The target is the alpha/beta hydrolase fold-3 domain-containing protein of Papaver somniferum.

Target sequence: MEDPKTGVSSKDVIVTHETGVPSRIYLPKLTQQQEQLNKRFPLLLYFHGGAFCAQSPASPIYHNYVSSLVAEANVVAVSVGFRLVPEHHLPVAYDDSWGAIEWVLSHSTGHGSESWLNNYVDYNRVFMAGDSSGANISHNMAMRLARTHQEKQVLF

Starting nanobody, numbered sequentially along the chain: QVQLVESGGGLVQAGGSLRLSCAASGILSRFLFMAWYRQDPGKQRALVARISIDGRIYYDDSVKGRFTISRDNAKNTVHLQMNSLKPEDTAVYYCNAFDLEDRKSYWGQGTQVTVSS

Structure prediction before any mutation:
């Protein structure tokens, strides 16, 4: 649950029961002052590497990396879980990742299922990152978000 | 500037149906997703169903198979067809829409649904 060296807390969540693949949410150590001020942090959505066929948010290399990044950058993070090839051919990983983004953003209401995402995130400061295949996913998600903006309809 | 207006709530007997509707007025943008939430007395609002601009749908497990969400992107409307209603479905139902441009959610004022046994 928490890293004794950094005080970073983490927990696994299932974004949709249909995929069953956990994502991992990270919360930096909160000071008493930050709790009293209802401090909100930037949000990092992280997409792990592994060539679309390996690794997970729970893999020690990714868990340790994201936990350290949260501690150093003072952000809330979601390390996104997605289904892998060959059991689930592309574009399943992209669709799972997009679903996770929508699920996360729905917490901007304050009424999502995850209290850390309801209470500690500033949804005006959302960032995405990844390495290797995760960088490809991050780029794909950014392109999909940009396309959604371009499809805006003006009603008068 | 954005207003969401719900309609279609009311009193219905268990096993009955209602259709909730929500229309956005004064709107100039397409919402990334639109959703229905409900609030039981003394509890926080909870997601009932969400539909994305590209048609992807999520339902809470408690309503799967009984409720159907739909949206008309051109009109910025969302509907919730509620069938096989149970007393446990009694709540205030809120329309919600998320605008990606300003990264804000917008809410309706809510419509009461009461299911009598």
């Amino acid at each position: 649950m928490e890293d004794p060296k950094t005080g970073v807390s983490s927990k696994d969540v299932i974004v949709t029961h249909e995929t069953g693949v956990p994502s991992r949410i990270y919360l930096p150590k909160l000071t008493q002052q930050q709790e009293q001020l209802n401090k909100r942090f930037p949000l990092l959505l992280y997409f792990h590497g592994g060539a679309f066929c390996a690794q997970s948010p729970a893999s020690p290399i990714y868990h340790n990396y994201v936990s350290s990044l949260v501690a150093e950058a003072n952000v809330v993070a979601v390390s996104v879980g997605f289904r892998l090839v060959p059991e689930h051919h592309l574009p399943v990983a992209y669709d799972d990742s997009w679903g996770a983004i929508e699920w996360v953003l729905s917490h901007s209401t304050g009424h999502g299922s995850e209290s850390w995402l309801n209470n500690y995130v500033d949804y005006n400061r959302v960032f995405m990152a990844g390495d290797s295949s995760g960088a490809n996913i991050s780029h794909n998600m950014a392109m999909r978000l940009a396309r959604t903006h371009q499809e805006k309809q003006v009603l008068f | 500037q954005v207003q969401l207006v719900e309609s279609g709530g009311g009193l219905v007997q268990a096993g009955g149906s209602l259709r909730l509707s929500c229309a956005a007025s004064g709107i100039l943008s397409r919402f990334l997703f639109m959703a229905w939430y409900r609030q039981d007395p003394g509890k926080q609002r909870a997601l009932v169903a969400r539909i994305s601009i590209d048609g992807r749908i999520y339902y809470d497990d408690s309503v799967k198979g009984r409720f159907t969400i739909s949206r008309d992107n051109a009109k910025n409307t969302v509907h919730l067809q509620m069938n096989s209603l149970k007393p446990e479905d009694t709540a205030v139902y809120y329309c919600n829409a998320f605008d990606l441009e300003d990264r804000k959610s917008y809410w309706g004022q809510g419509t009461q649904v009461t299911v009598s046994s």

All structures and outcomes are computed rather than measured, with each effect inferred by comparing predicted interfaces.

## Alanine at position 100

With p.Leu100Ala in CDR3, predicted affinity is essentially unchanged, and the starting design remains the incumbent. Leu100 rests against target Thr148 and His149, which alanine only grazes. Elsewhere, binder Arg103 gains a hydrogen bond to the backbone of target Tyr123, while binder Glu101 stops packing against target Lys152. Either these shifts compensate, or the leucine contributes little.

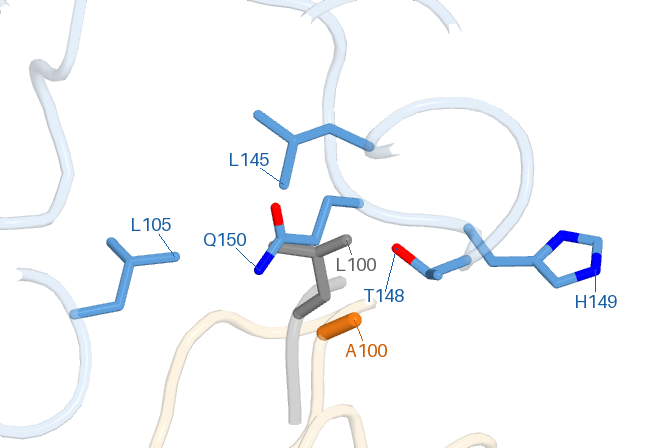
The p.Leu100Ala site near target Thr148 and His149, with the old side chain in gray, the new one in orange and target residues in blue. Here and below, any dashes link polar atoms that lie close in one sampled model; only those that persist from model to model count as bonds in the text.

## Tryptophan at position 100

The p.Leu100Trp mutant is expected to be a much stronger binder and becomes the incumbent. Whereas leucine meets target Thr148 and His149, tryptophan lies against Leu105 and Leu145, both helical, and Val126 on a strand. The broad indole ring plausibly buries this hydrophobic patch more completely. Binder Leu32 also gains contact with target Leu145, and binder Arg103 with target Asn124.

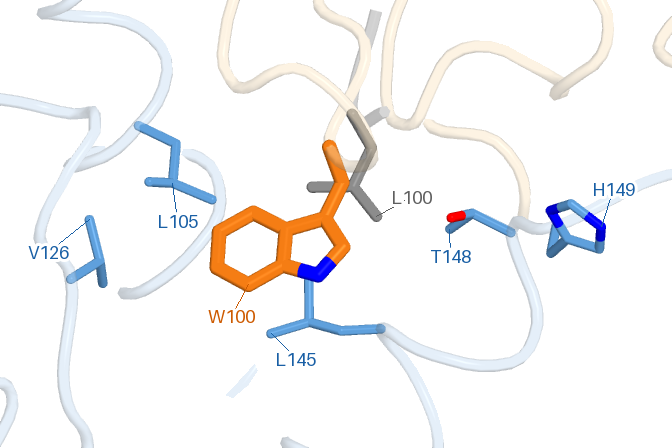
The p.Leu100Trp site with target Leu105, Val126, Leu145, Thr148 and His149.

## Histidine at position 50

The CDR2 mutation p.Arg50His ranks about level with the incumbent and is not retained. Arginine packs against target Ser106, whereas histidine forms a hydrogen bond with Glu102 on the same helix. One interaction appears to substitute for the other.

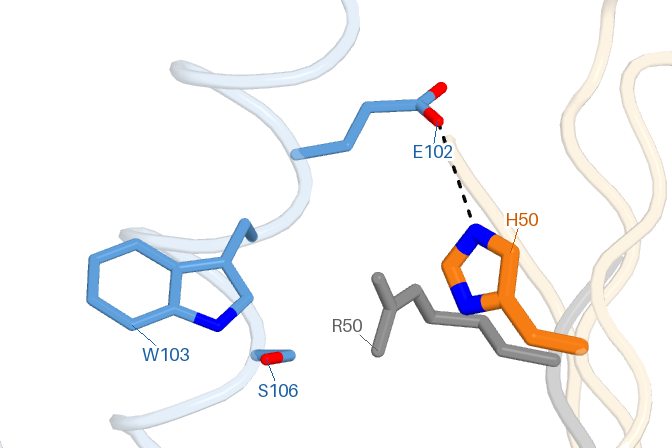
The p.Arg50His site with target Glu102, Trp103 and Ser106.

## Positions 54 and 96

Combining p.Asp54Ile in CDR2 with p.Asn96Tyr in CDR3 sends computed binding sharply down, and both are discarded. In the incumbent, Asp54 hydrogen-bonds to target Trp98 despite lying near the like-charged Glu102, and Asn96 just brushes target Thr109. The mutant cannot be placed reliably on the target, so its contacts are unknown. Losing the hydrogen bond and introducing a bulky ring are both possible causes.

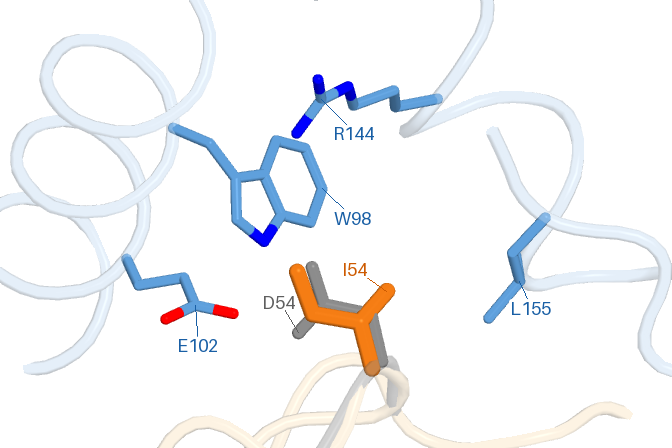
The p.Asp54Ile site with target Trp98, Glu102, Arg144 and Leu155.

## Positions 28 and 105

A mutant carrying p.Leu28Trp in CDR1 and p.Ser105Arg in CDR3 ranks far lower, leaving the incumbent in place. Binder Leu28 has only marginal contact with target Lys152, while binder Ser105 hydrogen-bonds to target Ser108. No trustworthy binding geometry emerges for the mutant. A long, charged arginine may not fit where two serines meet, although the tryptophan could also be responsible.

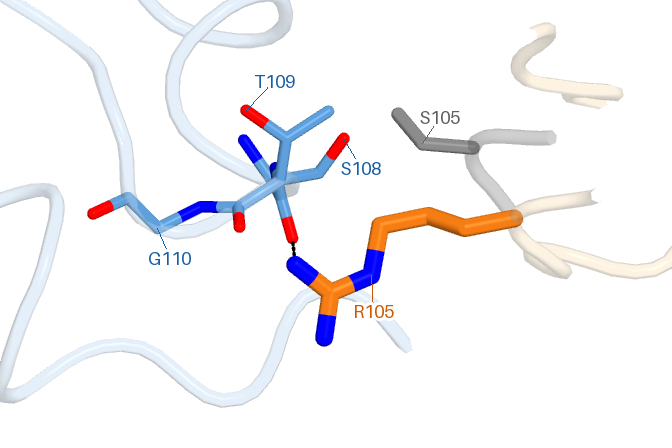
The p.Ser105Arg site with target Ser108, Thr109 and Gly110.

## Leucines at positions 30 and 50

Predicted affinity decreases with p.Arg30Leu in CDR1 and p.Arg50Leu in CDR2, and neither is kept. Residue 30 only skims target Thr148 in either form, while at position 50 the packing against target Ser106 dwindles to a slight touch. Leucine may be too short or too nonpolar there, but the pair also removes two positive charges, and the effects cannot be separated.

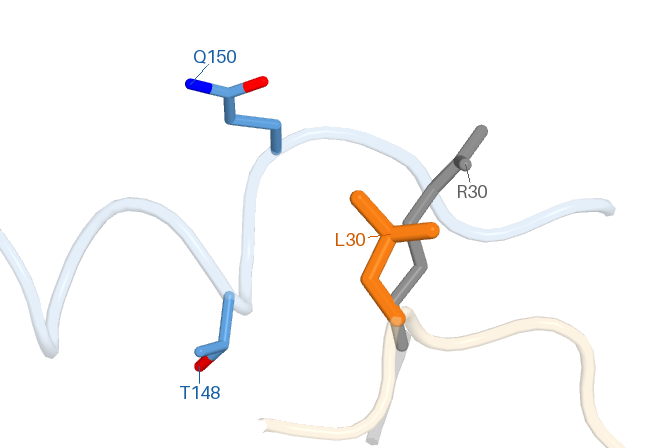
The p.Arg30Leu site with target Thr148 and Gln150.

## Tyrosine at position 100

The p.Trp100Tyr mutant is expected to be a much weaker binder, so tryptophan stays. Tyrosine keeps contact with target Leu105 and Leu145 but loses Val126, and the hydrogen bond between binder Asp54 and target Trp98 also disappears. Aromatic character alone seems insufficient: the smaller ring covers less of the patch, and its hydroxyl may be poorly suited to nonpolar surroundings.

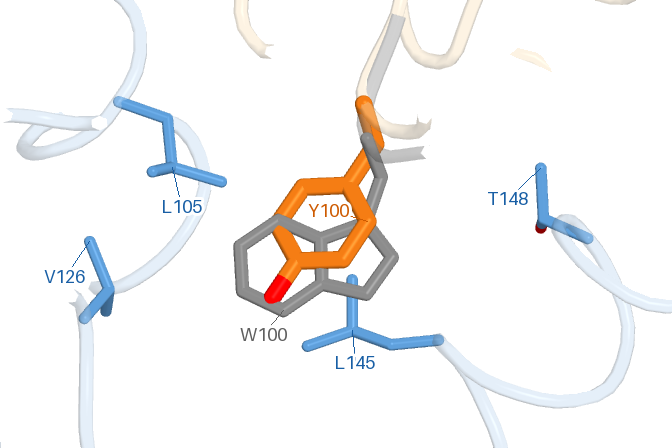
The p.Trp100Tyr site with target Leu105, Val126, Leu145 and Thr148.

## Tryptophan at position 59

Computed binding goes up with p.Tyr59Trp in CDR2, and this mutant becomes the incumbent. Neither residue makes a persistent contact with the target, so the contacts do not explain the gain. An indirect effect on the nanobody's own conformation is possible.

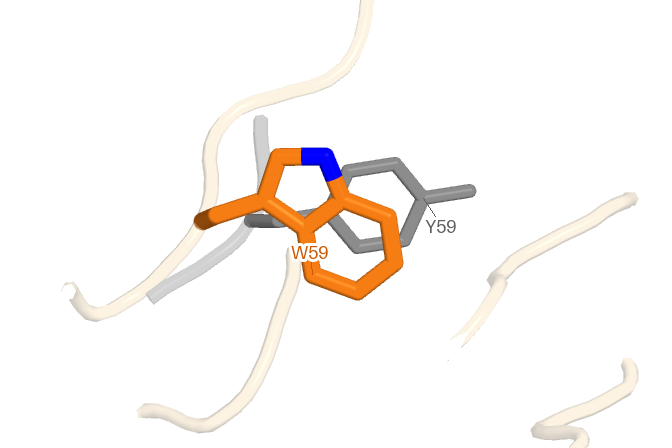
The p.Tyr59Trp site, with no target residue close enough to be drawn.

## Lysine at position 96

On its own, p.Asn96Lys causes a large decrease in predicted affinity and is rejected. Asparagine makes only glancing contact with target Thr109, yet with lysine the complex can no longer be modelled with confidence. Together with the earlier mutant containing Tyr96, this suggests that the position has little room for a larger side chain.

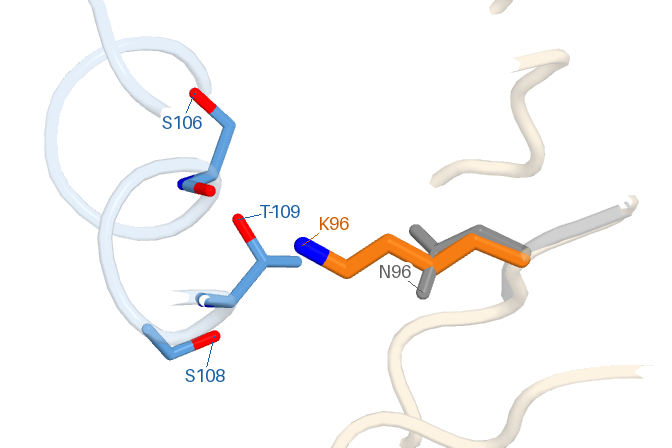
The p.Asn96Lys variant laid onto the earlier design's pose, with target Ser106, Ser108 and Thr109.

## Positions 52 and 99

The pairing of p.Ser52Gly in CDR2 and p.Asp99Leu in CDR3 ranks higher, and both pass into the new incumbent. Glycine gives up the serine's hydrogen bond to target Glu102 and scarcely reaches that residue, while position 99 has no stable target contact before or after. Binder Arg30, however, gains a backbone-to-backbone hydrogen bond with target Thr148. The loops may settle into a better arrangement, though neither mutation can be credited individually.

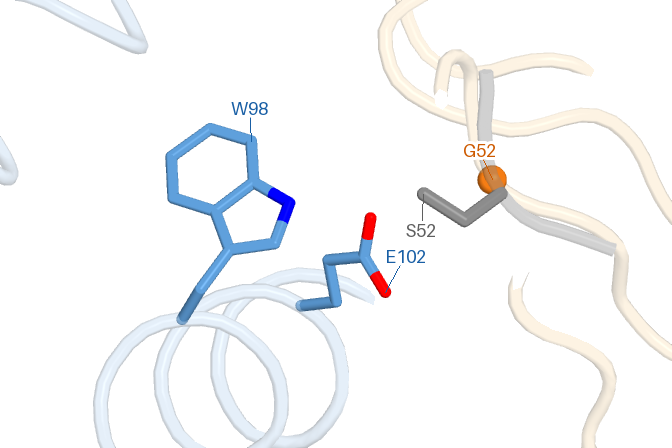
The p.Ser52Gly site with target Trp98 and Glu102.

## Leucine at position 100

Computed binding goes down with the reversion p.Trp100Leu, and the incumbent stands. Leucine keeps target Leu145 but trades Leu105 and Val126 for Thr148 and His149. Binder Leu28 and Ala74 gain hydrogen bonds to target Gln153, and binder Leu32 meets target Thr148. Meanwhile, binder Arg30 loses its backbone bond to Thr148, and binder Phe98 and Ser105 lose their contacts with target Ser108. Tryptophan thus appears to anchor the nanobody in a more favorable position.

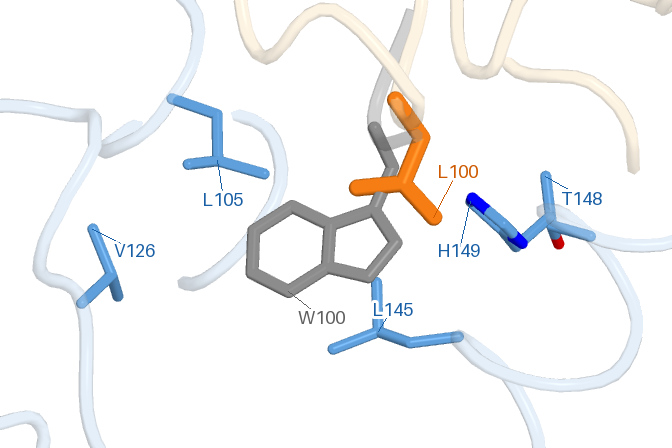
The p.Trp100Leu site with target Leu105, Val126, Leu145, Thr148 and His149.

## Positions 30 and 58

Together, p.Arg30Lys in CDR1 and p.Tyr58Phe in CDR2 leave predicted affinity much as it is, and neither is adopted. Arg30 bonds to the backbone of target Thr148 and packs against Gln150, whereas lysine forms a salt bridge with Glu151. Phe58 sits more closely against target Thr16, a loop residue, than tyrosine does. These gains and losses may simply cancel.

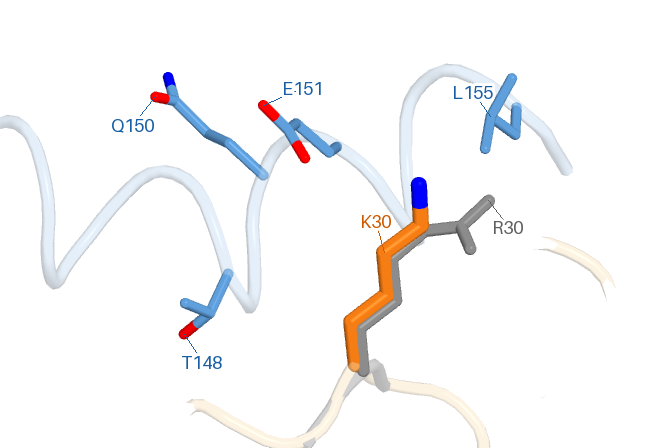
The p.Arg30Lys site with target Thr148, Gln150, Glu151 and Leu155.

## Positions 29 and 33

The CDR1 mutations p.Ser29Asn and p.Phe33Ile yield no clear change in rank and are not carried forward. Ser29 lightly touches target Thr148 and His149, while asparagine hydrogen-bonds to the backbone of Gln150. Ile33 covers the same target residues as phenylalanine, namely Glu102, Leu105 and Ser106, suggesting that an aliphatic side chain can serve here. Binder Arg30 gains a hydrogen bond to the backbone of target Arg147, but binder Arg50 no longer packs against target Ser106.

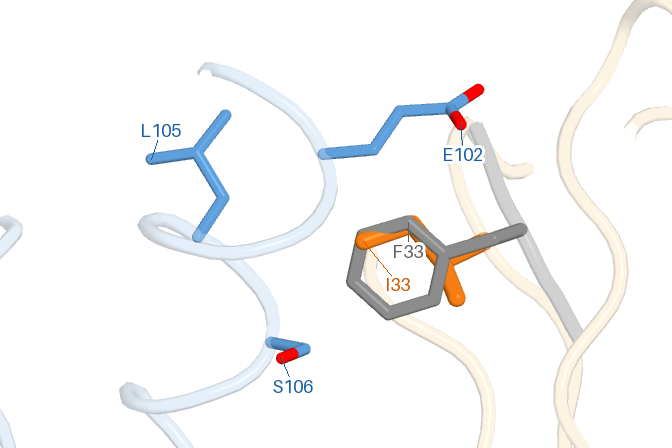
The p.Phe33Ile site with target Glu102, Leu105 and Ser106.

## Phenylalanine at position 28

Computed binding holds steady with p.Leu28Phe in CDR1, so the incumbent is unchanged. Leucine has no lasting target contact in this background, and phenylalanine only grazes target Gln150 and Lys152. The ring probably buries too little surface against these polar residues to matter.

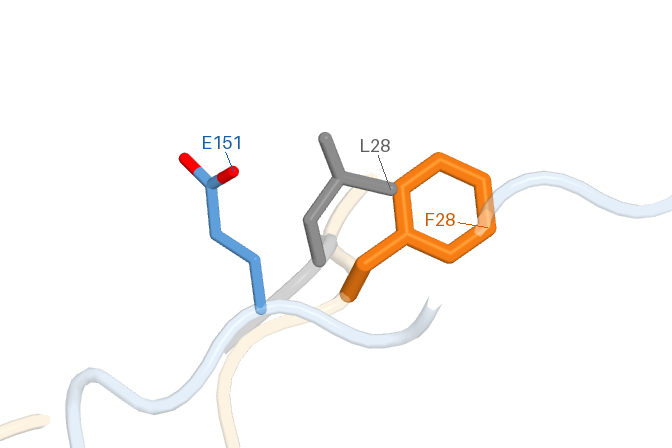
The p.Leu28Phe site with target Glu151.

## Positions 50 and 101

With p.Arg50Lys in CDR2 and p.Glu101Tyr in CDR3, the mutant is expected to be a weaker binder and is set aside. Arg50 both packs against and hydrogen-bonds to target Ser106, whereas lysine makes only faint contact with Glu102, Trp103 and Ser106. Tyr101 rests on target His149 as glutamate does, and binder Ile53 gains contact with target Thr148. The weakened contact at position 50 is a plausible cause, but the tyrosine cannot be excluded.

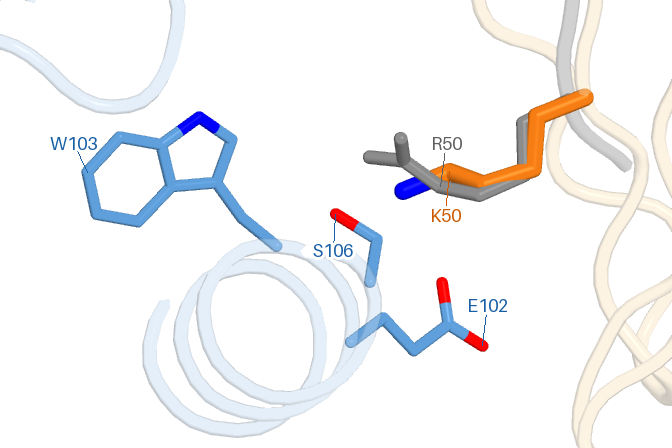
The p.Arg50Lys site with target Glu102, Trp103 and Ser106.

## Positions 98 and 103

The CDR3 pair p.Phe98Leu and p.Arg103Phe ranks far below the incumbent and is dropped. Leu98 keeps target Leu105 but loses Ser108. Binder Phe103 leaves target Asn124 for Leu105, Tyr123 and Val126, and its backbone hydrogen-bonds to Ser108. Binder Trp100 loses target Leu105 and picks up His149, while binder Ile53 gains target Thr148. Binder Arg30 and Phe33 also lose their respective contacts with target Thr148 and Glu102. The new ring may compete with Trp100 for the hydrophobic patch, although the smaller residue at position 98 could also contribute.

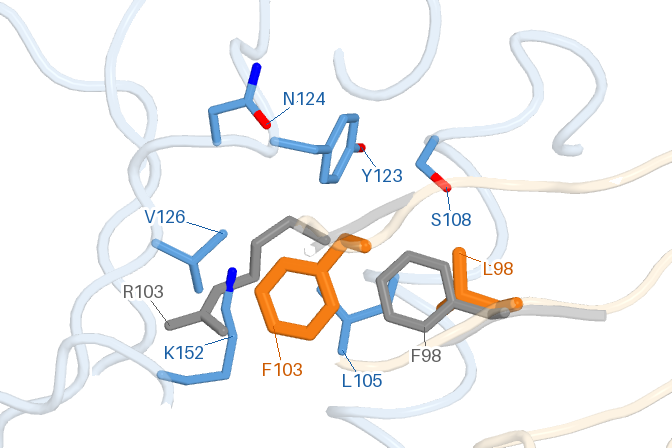
The p.Arg103Phe and p.Phe98Leu sites with target Leu105, Ser108, Tyr123, Asn124, Val126 and Lys152.

## What the predictions favor

The best design carries p.Ser52Gly, p.Tyr59Trp, p.Asp99Leu and p.Leu100Trp. It ranks far higher than the starting nanobody, and its interface is predicted with confidence.

Final sequence: QVQLVESGGGLVQAGGSLRLSCAASGILSRFLFMAWYRQDPGKQRALVARIGIDGRIYWDDSVKGRFTISRDNAKNTVHLQMNSLKPEDTAVYYCNAFLWEDRKSYWGQGTQVTVSS

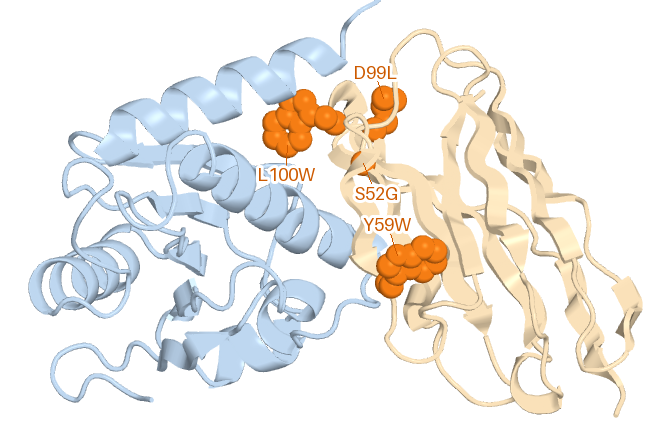
The final complex, with the target in pale blue, the binder in pale orange and side chains that differ from the start as orange spheres.

Above all, the predictions favor a large hydrophobic side chain spanning target Leu105, Val126 and Leu145, best supplied by tryptophan at binder position 100. Nonpolar binder residues surround it: Leu32 on target Trp98 and Leu145, Phe33 on Glu102, Leu105 and Ser106, and Phe98 on Leu105 and Ser108. Framework Arg45 and Trp107 extend the interface to target His111.

The polar margin appears to suit hydrogen-bonding partners, with binder Arg50 at target Ser106, binder Ser105 at target Ser108, and the backbone of binder Arg30 at target Thr148. Histidine is tolerated at position 50. Trp59 and the Gly52 and Leu99 pair are also favored, despite making little or no target contact.

The clearest substitutions to avoid are tyrosine or leucine in place of Trp100, and lysine in place of Asn96. Paired mutations also argue, less specifically, against leucine or lysine at position 50, isoleucine at 54, arginine at 105, and a smaller residue at 98 combined with another aromatic ring at 103.